Mutating a nanobody against a phage tail assembly protein

A methionine sits in a loop of the target, a phage tail assembly protein from Enterobacteriaceae, its flexible, greasy side chain flanked in sequence by two aspartates. This loop and the nearby helices form the site for a nanobody binder. Every structure and binding outcome here comes from computation, with no experiment behind it.

Target sequence: MAQDYHHGVRVVEINEGKRGKTEIAEIVLRKPQSGALRGTRLQAIMDMDVGAMMTIIPRISTPALTAQEMAEMDPADLTALSVEVVTFLLKKSVLAGLPTA

Starting nanobody: QVQLQESGGGLVQAGGSLRLSCAASGSIFSILLTGWYRQAPGKQRELVAAIFGGGGTAYANSVKGRFTISRDNAANTVYLQMNSLKPEDTAVYYCNVFARLLSGALGQYWGQGTQVTVSS

The two are predicted to dock like this:
């Protein structure tokens, strides 16, 4: 599950991350800047629309994910990354006092 | 703030069906994501199915075609219909709700879990 280490950066453990035959154990997400949000609807991101998540996550991830990698992503990894995207955009002061769920 | 009521678990023969329910109540503005997770003895907890706020769904490969996640927005309840059950599906099933509260803040909540046992 994700850890909140610094403002603007999140490290997310990946269960089934792959690039070819190489395993990816972690994806680092950066806080989205205005450019990362262009071409998406803010309301769709705030409603956690799957299509919006698949659009924004590769723009802010390290390693930078391809559209194919997003489409083939393990559902658990997609949900973990999506939670972190929304958390960047909203205050997290009331998130049960936990850095991750 | 938010309470989850899970139900629907039990003992069933292989090939049978169960329907799990996760009803959320409390100071909820909107539910952004609901996931069903499971944990078998000696194994790590794994996501089984998720439903996103926009209605999109995702499934673990081990359950695709057999399990269906769905939502009743009027009741703030998410269901997991489990068909063609196998002994390998035996686990404690937990719901997890990620929600925006009436205060405007985010919250994540876990149910207590419900046992599903599939006999051969």
């Amino acid at each position: 599950m994700a850890q909140d280490y610094h403002h603007g950066v999140r490290v997310v453990e990946i269960n089934e991350g792959k690039r070819g035959k190489t395993e990816i154990a972690e994806i680092v997400l950066r806080k989205p800047q205005s450019g990362a949000l262009r071409g998406t609807r803010l309301q769709a991101i705030m409603d956690m629309d799957v299509g919006a998540m698949m659009t924004i996550i590769p723009r802010i991830s390290t390693p930078a994910l391809t559209a194919q990698e997003m489409a083939e992503m393990d559902p658990a990894d997609l949900t973990a990354l999506s939670v972190e995207v929304v958390t960047f955009l909203l205050k997290k002061s009331v998130l049960a006092g936990l850095p991750t769920a | 703030q938010v309470q989850l009521q899970e139900s629907g678990g039990g003992l069933v023969q292989a090939g049978g069906s169960l329907r799990l329910s996760c009803a959320a109540s409390g100071s909820i503005f909107s539910i952004l994501l609901t996931g069903w997770y499971r944990q078998a003895p000696g194994k790590q907890r794994e996501l089984v199915a998720a439903i996103f706020g926009g209605g999109g769904t995702a499934y673990a490969n081990s359950v695709k075609g057999r399990f269906t996640i769905s939502r009743d927005n009027a009741a703030n309840t998410v269901y997991l219909q489990m068909n063609s059950l196998k002994p390998e599906d035996t686990a404690v099933y937990y719901c997890n709700v990620f929600a925006r509260l009436l205060s405007g803040a985010l919250g994540q909540y876990w149910g207590q879990g419900t046992q599903v046992t599939v006999s051969s």

Numbering runs sequentially along each chain, without an antibody scheme. The methionine is target M48, and binder L32 and L33 (CDR1), F52 (CDR2) and F98 (CDR3) gather around it. CDR3 also covers the target's helical residues V83, V86 and L90. Each candidate is made from, and compared with, the best design so far, called the reference. All mutations are in the binder.

The first candidate carries F52->E and R100->S, and predicted affinity decreases sharply. In the reference, F52 lies against target M48, V50, L78 and T79, while R100 leans on target L90. The candidate cannot be placed reliably. A carboxylate probably suits that largely nonpolar patch poorly, though either mutation could be responsible.

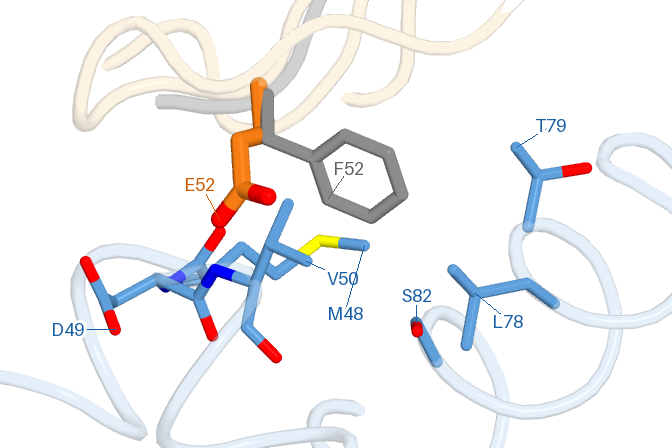
F52->E overlaid on the reference pose near target M48, V50, L78 and T79, with the old side chain gray, the new one orange and target residues blue. Here and below, any dashes link polar atoms that lie close in one sampled model; some don't hold up in repeat predictions, and the text doesn't count them.

With G56->D and L106->F, the nanobody is predicted to bind more weakly. G56 in CDR2 only grazes target V50, and L106 in CDR3 rests on target V86 and L90. Both replacements add bulk, but no dependable pose emerges to show what they do.

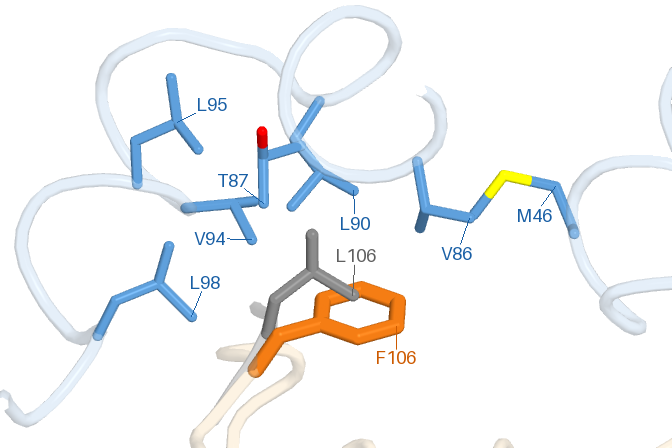
L106->F beside target V86, T87 and L90.

L106->P alone increases predicted affinity. Proline keeps the contact with target L90 and gives up V86, so the contacts do not explain the gain. Its ring restricts the backbone and may steady CDR3. This candidate becomes the reference.

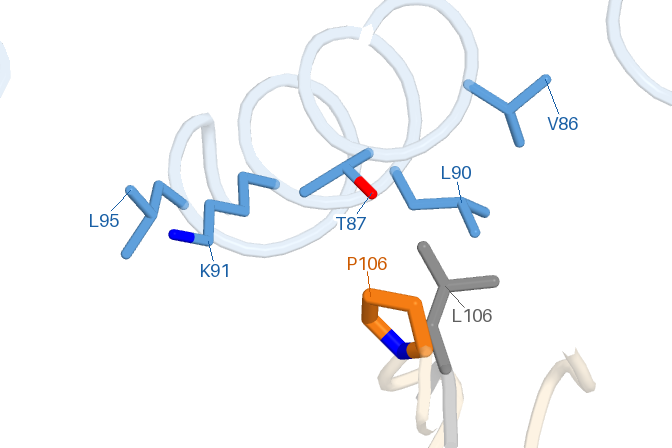
L106->P near target V86, L90 and K91.

Pairing L33->R with G53->A decreases predicted affinity. Arginine keeps leucine's contact with target T79 but loses M48, while alanine touches target D47 more fully than glycine does. Binder L32 also loses target M48, and F52 loses target V50 and L78, suggesting a looser hydrophobic cluster.

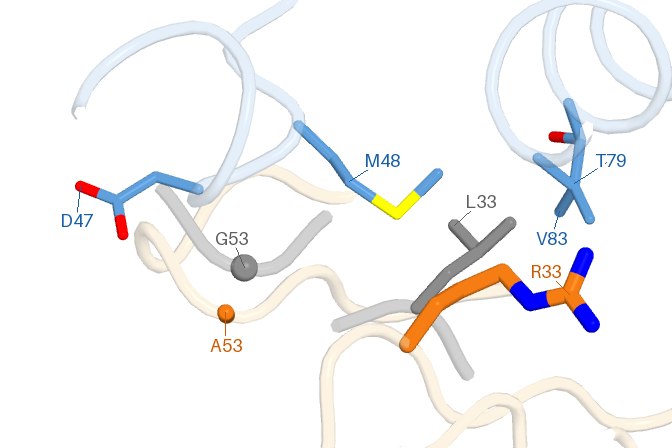
L33->R and G53->A with target D47, M48 and T79.

The candidate with R100->E and P106->D is predicted to bind much more weakly. Both original residues touch target L90, and the mutant has no settled placement. A leucine surface offers nothing to compensate for stripping water from acidic groups, which may be the difficulty.

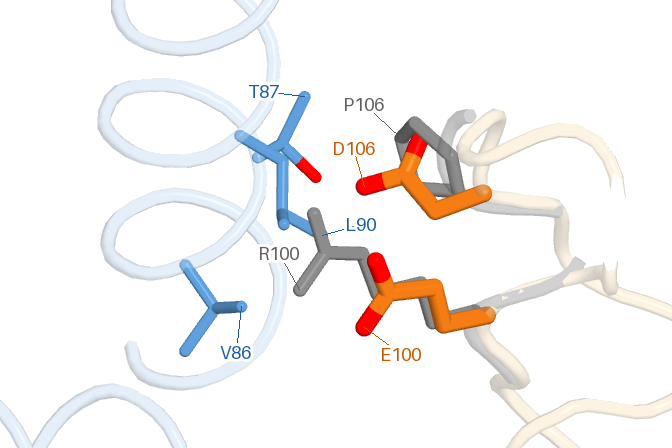
R100->E and P106->D overlaid on the reference pose by target V86, T87 and L90.

G54->L together with F98->I brings a large decrease in predicted affinity. G54 makes a backbone-to-backbone hydrogen bond with target D47, and F98 spans target M48, V83 and V86. Leucine could strain a turn that suits glycine, and isoleucine lacks the ring's reach, but there is no reliable pose to check either idea.

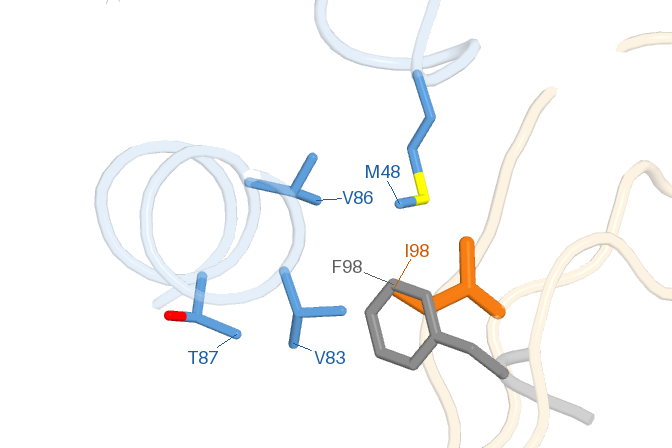
F98->I among target M48, V83 and V86.

For L33->I and P106->G, predicted affinity decreases steeply. L33 meets target M48 and T79, and P106 meets target L90; the new contacts are uncertain. Isoleucine branches closer to the backbone than leucine and glycine frees the loop, so altered shape or added flexibility could be to blame.

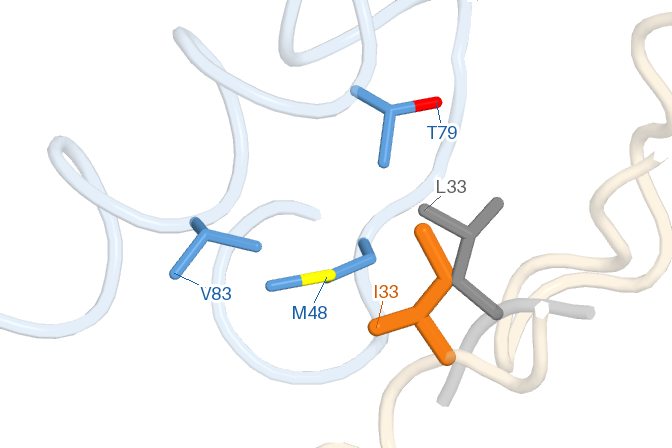
L33->I next to target M48, T79 and V83.

Combining L32->Y and F98->I gives a nanobody predicted to bind far more weakly. Both original side chains touch target M48, and the candidate finds no convincing pose. F98->I now appears in two large losses, which casts suspicion on it without isolating it.

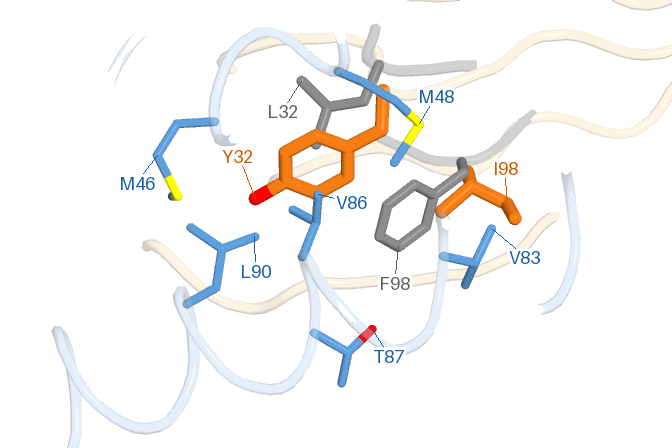
L32->Y and F98->I overlaid on the reference pose near target M46, M48, V83 and V86.

F52->Y and G53->K decrease predicted affinity greatly. Tyrosine adds a hydroxyl to the ring lying against target M48, V50, L78 and T79, and lysine adds a long cation where glycine skims target D47 and M48. Burying that hydroxyl may be costly, but the placement is too uncertain to tell.

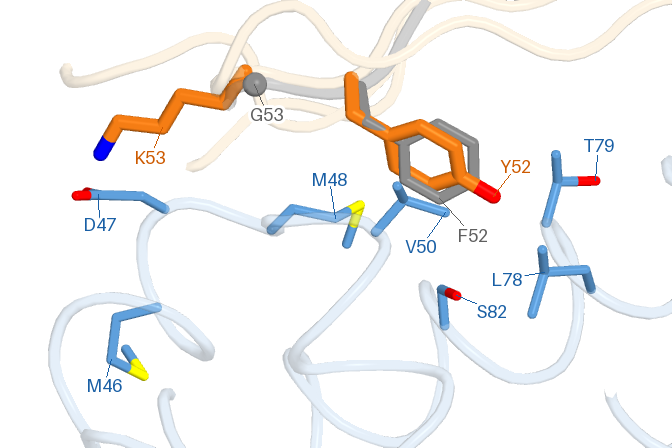
F52->Y and G53->K overlaid on the reference pose by target D47, M48, V50 and T79.

With R100->P and G104->F, binding is predicted to be much weaker. R100 lies along target L90, which G104 only brushes. No trustworthy pose results. Adding a proline and removing a glycine both restrict the backbone, so CDR3 may lose its shape.

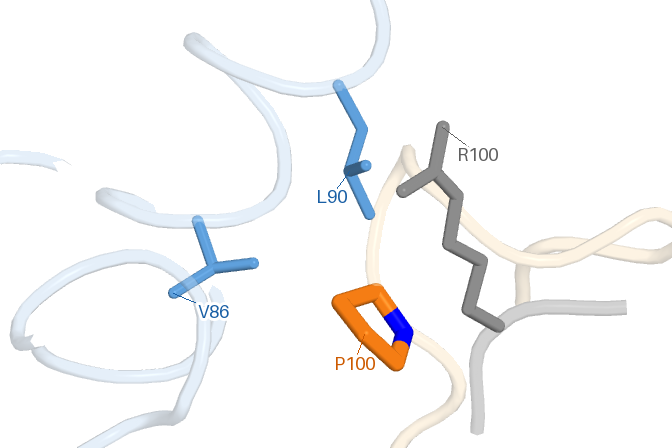
R100->P overlaid on the reference pose beside target V86 and L90.

Combining L32->Y and G53->R gives a nanobody predicted to bind more tightly. Where leucine touches target M48, tyrosine reaches M46, V86 and L90. Arginine turns a glancing contact with target D47 into a salt bridge and hydrogen-bonds to the backbone of target A101. Binder P106 gains target K91, although binder L47 loses target P75 and F52 loses target V50 and L78. Broader aromatic coverage and charge pairing plausibly both help. Both mutations enter the reference.

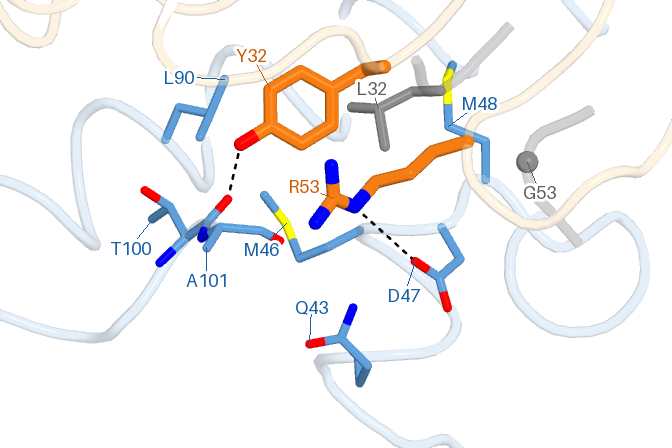
L32->Y and G53->R with target M46, D47, L90 and A101.

Y32->S with A58->G decreases predicted affinity. Serine sits by target D47 and M48 instead of spanning M46, V86 and L90, and position 58 stays at the fringe near target P75. The pose shifts, bringing binder L47, A50 and F52 onto target T79 and breaking both the R53 salt bridge and the G54 hydrogen bond to target D47. The tyrosine may therefore help hold the binder in register.

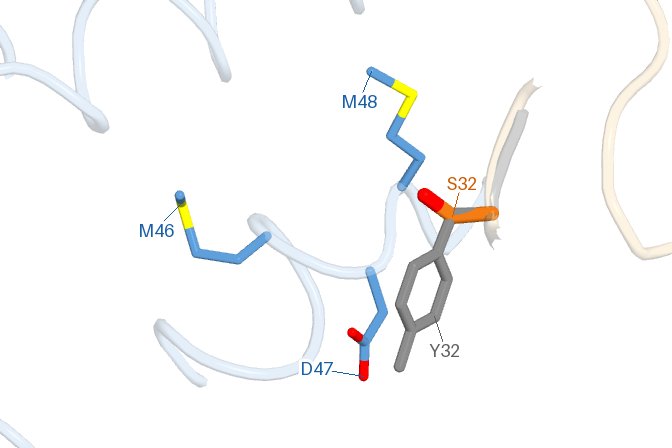
Y32->S near target M46, D47 and M48, with the old binder overlaid on the new pose.

A large decrease in predicted affinity follows F52->E and F98->W. In this reference F52 touches target M48, and F98 touches target V83 and V86. The candidate has no clear placement. Charge beside the methionine is again a suspect, though tryptophan might also crowd the helix.

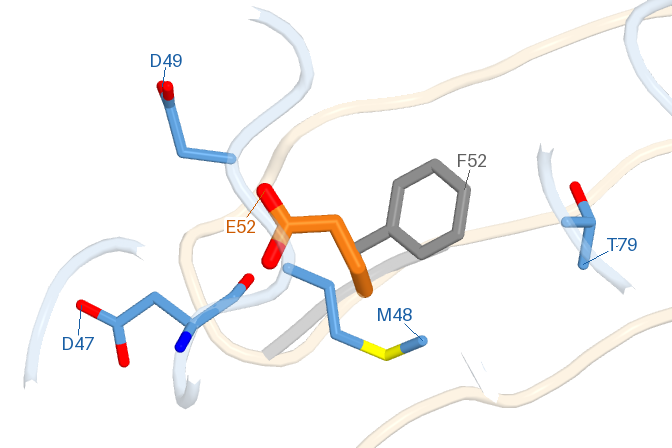
F52->E overlaid on the reference pose by target D47, M48 and D49.

The candidate carrying S30->E and F52->K is predicted to bind far more weakly. S30 has no consistent target contact, whereas F52 rests against target M48. The new pose is unresolved, but losses with either charge at 52 suggest that the nonpolar ring is what matters.

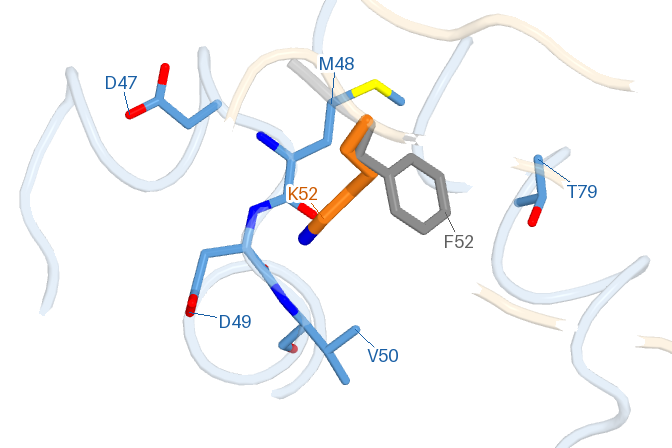
F52->K overlaid on the reference pose near target D47, M48, D49 and V50.

With Y32->Q and G104->Y, predicted affinity decreases. Glutamine hydrogen-bonds to the backbone of target M46 and touches M48, but gives up V86 and L90. Position 104 merely trades a faint contact with target V94 for one with L90. Binder L47 and A58 pick up target P75, and F52 regains target V50, apparently too little to compensate.

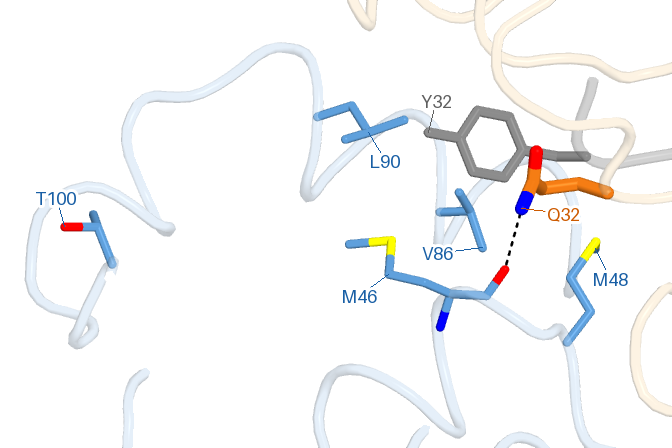
Y32->Q among target M46, M48, V86 and L90.

L33->E and R100->T yield a candidate predicted to bind more weakly. Glutamate keeps target T79 and adds M48. Threonine keeps target L90 but loses arginine's hydrogen bond to the target's own T100. That lost bond, or a charge pressed against methionine, could outweigh the added contact.

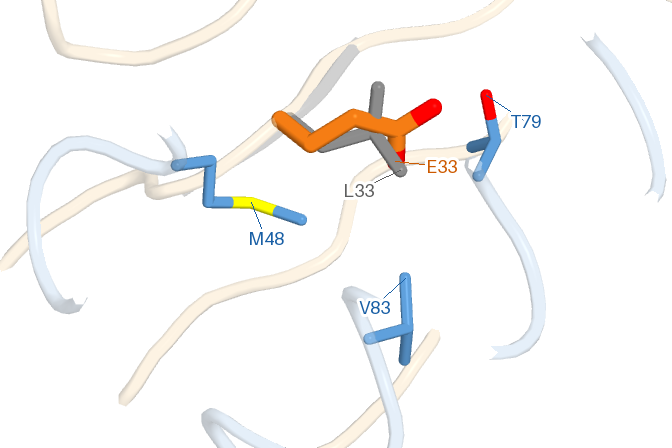
L33->E beside target M48, T79 and V83.

With G56->D and P106->F, predicted affinity increases. Glycine has no steady contact here, whereas aspartate touches target V50 and hydrogen-bonds to its backbone, despite the like charge of target D49 nearby. Phenylalanine keeps target L90 and K91 and extends to T87. Binder F52 regains target V50, and F98 gains target L90. Both mutations are kept. D56 and F106 also appear in the second candidate, which differs from this one only in lacking Y32 and R53, so their value seems to depend on the surrounding interface.

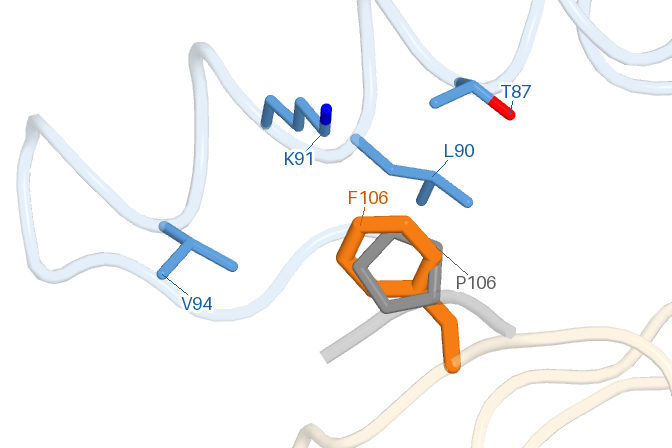
P106->F against target T87, L90, K91 and V94.

This candidate is the best overall. Relative to the start it carries L32->Y, G53->R, G56->D and L106->F, and it is predicted to bind much more tightly, with moderate confidence in the modelled interface.

Final nanobody: QVQLQESGGGLVQAGGSLRLSCAASGSIFSIYLTGWYRQAPGKQRELVAAIFRGGDTAYANSVKGRFTISRDNAANTVYLQMNSLKPEDTAVYYCNVFARLLSGAFGQYWGQGTQVTVSS

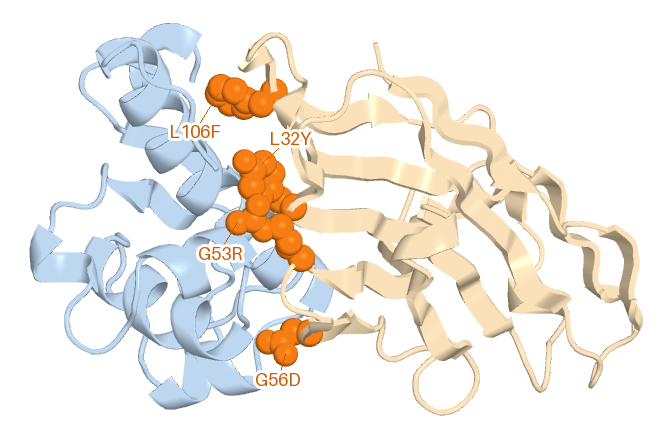
The whole final complex, with the target pale blue, the binder pale orange and side chains that differ from the start as orange spheres.

The predictions favor a binder that covers this target's nonpolar surface with aromatic rings: Y32 on target M46, M48 and L90, F52 on M48, V50 and T79, F98 on V83, V86 and L90, and F106 on T87, L90 and K91. Proline also serves at 106, and binder leucines 33 and 47 cover target T79 and A76. Polar groups are favored where they have a specific partner: R53 pairs with target D47, G54 bonds to that residue's backbone, and D56, given Y32 and R53, bonds to the backbone of target V50.

The predictions discourage charge at binder positions 33 and 52, small or polar replacements for the ring at 32, aspartate or glycine at 106, and replacing F52, F98 or R100. These warnings all come from paired mutations, so each is an inference to test singly.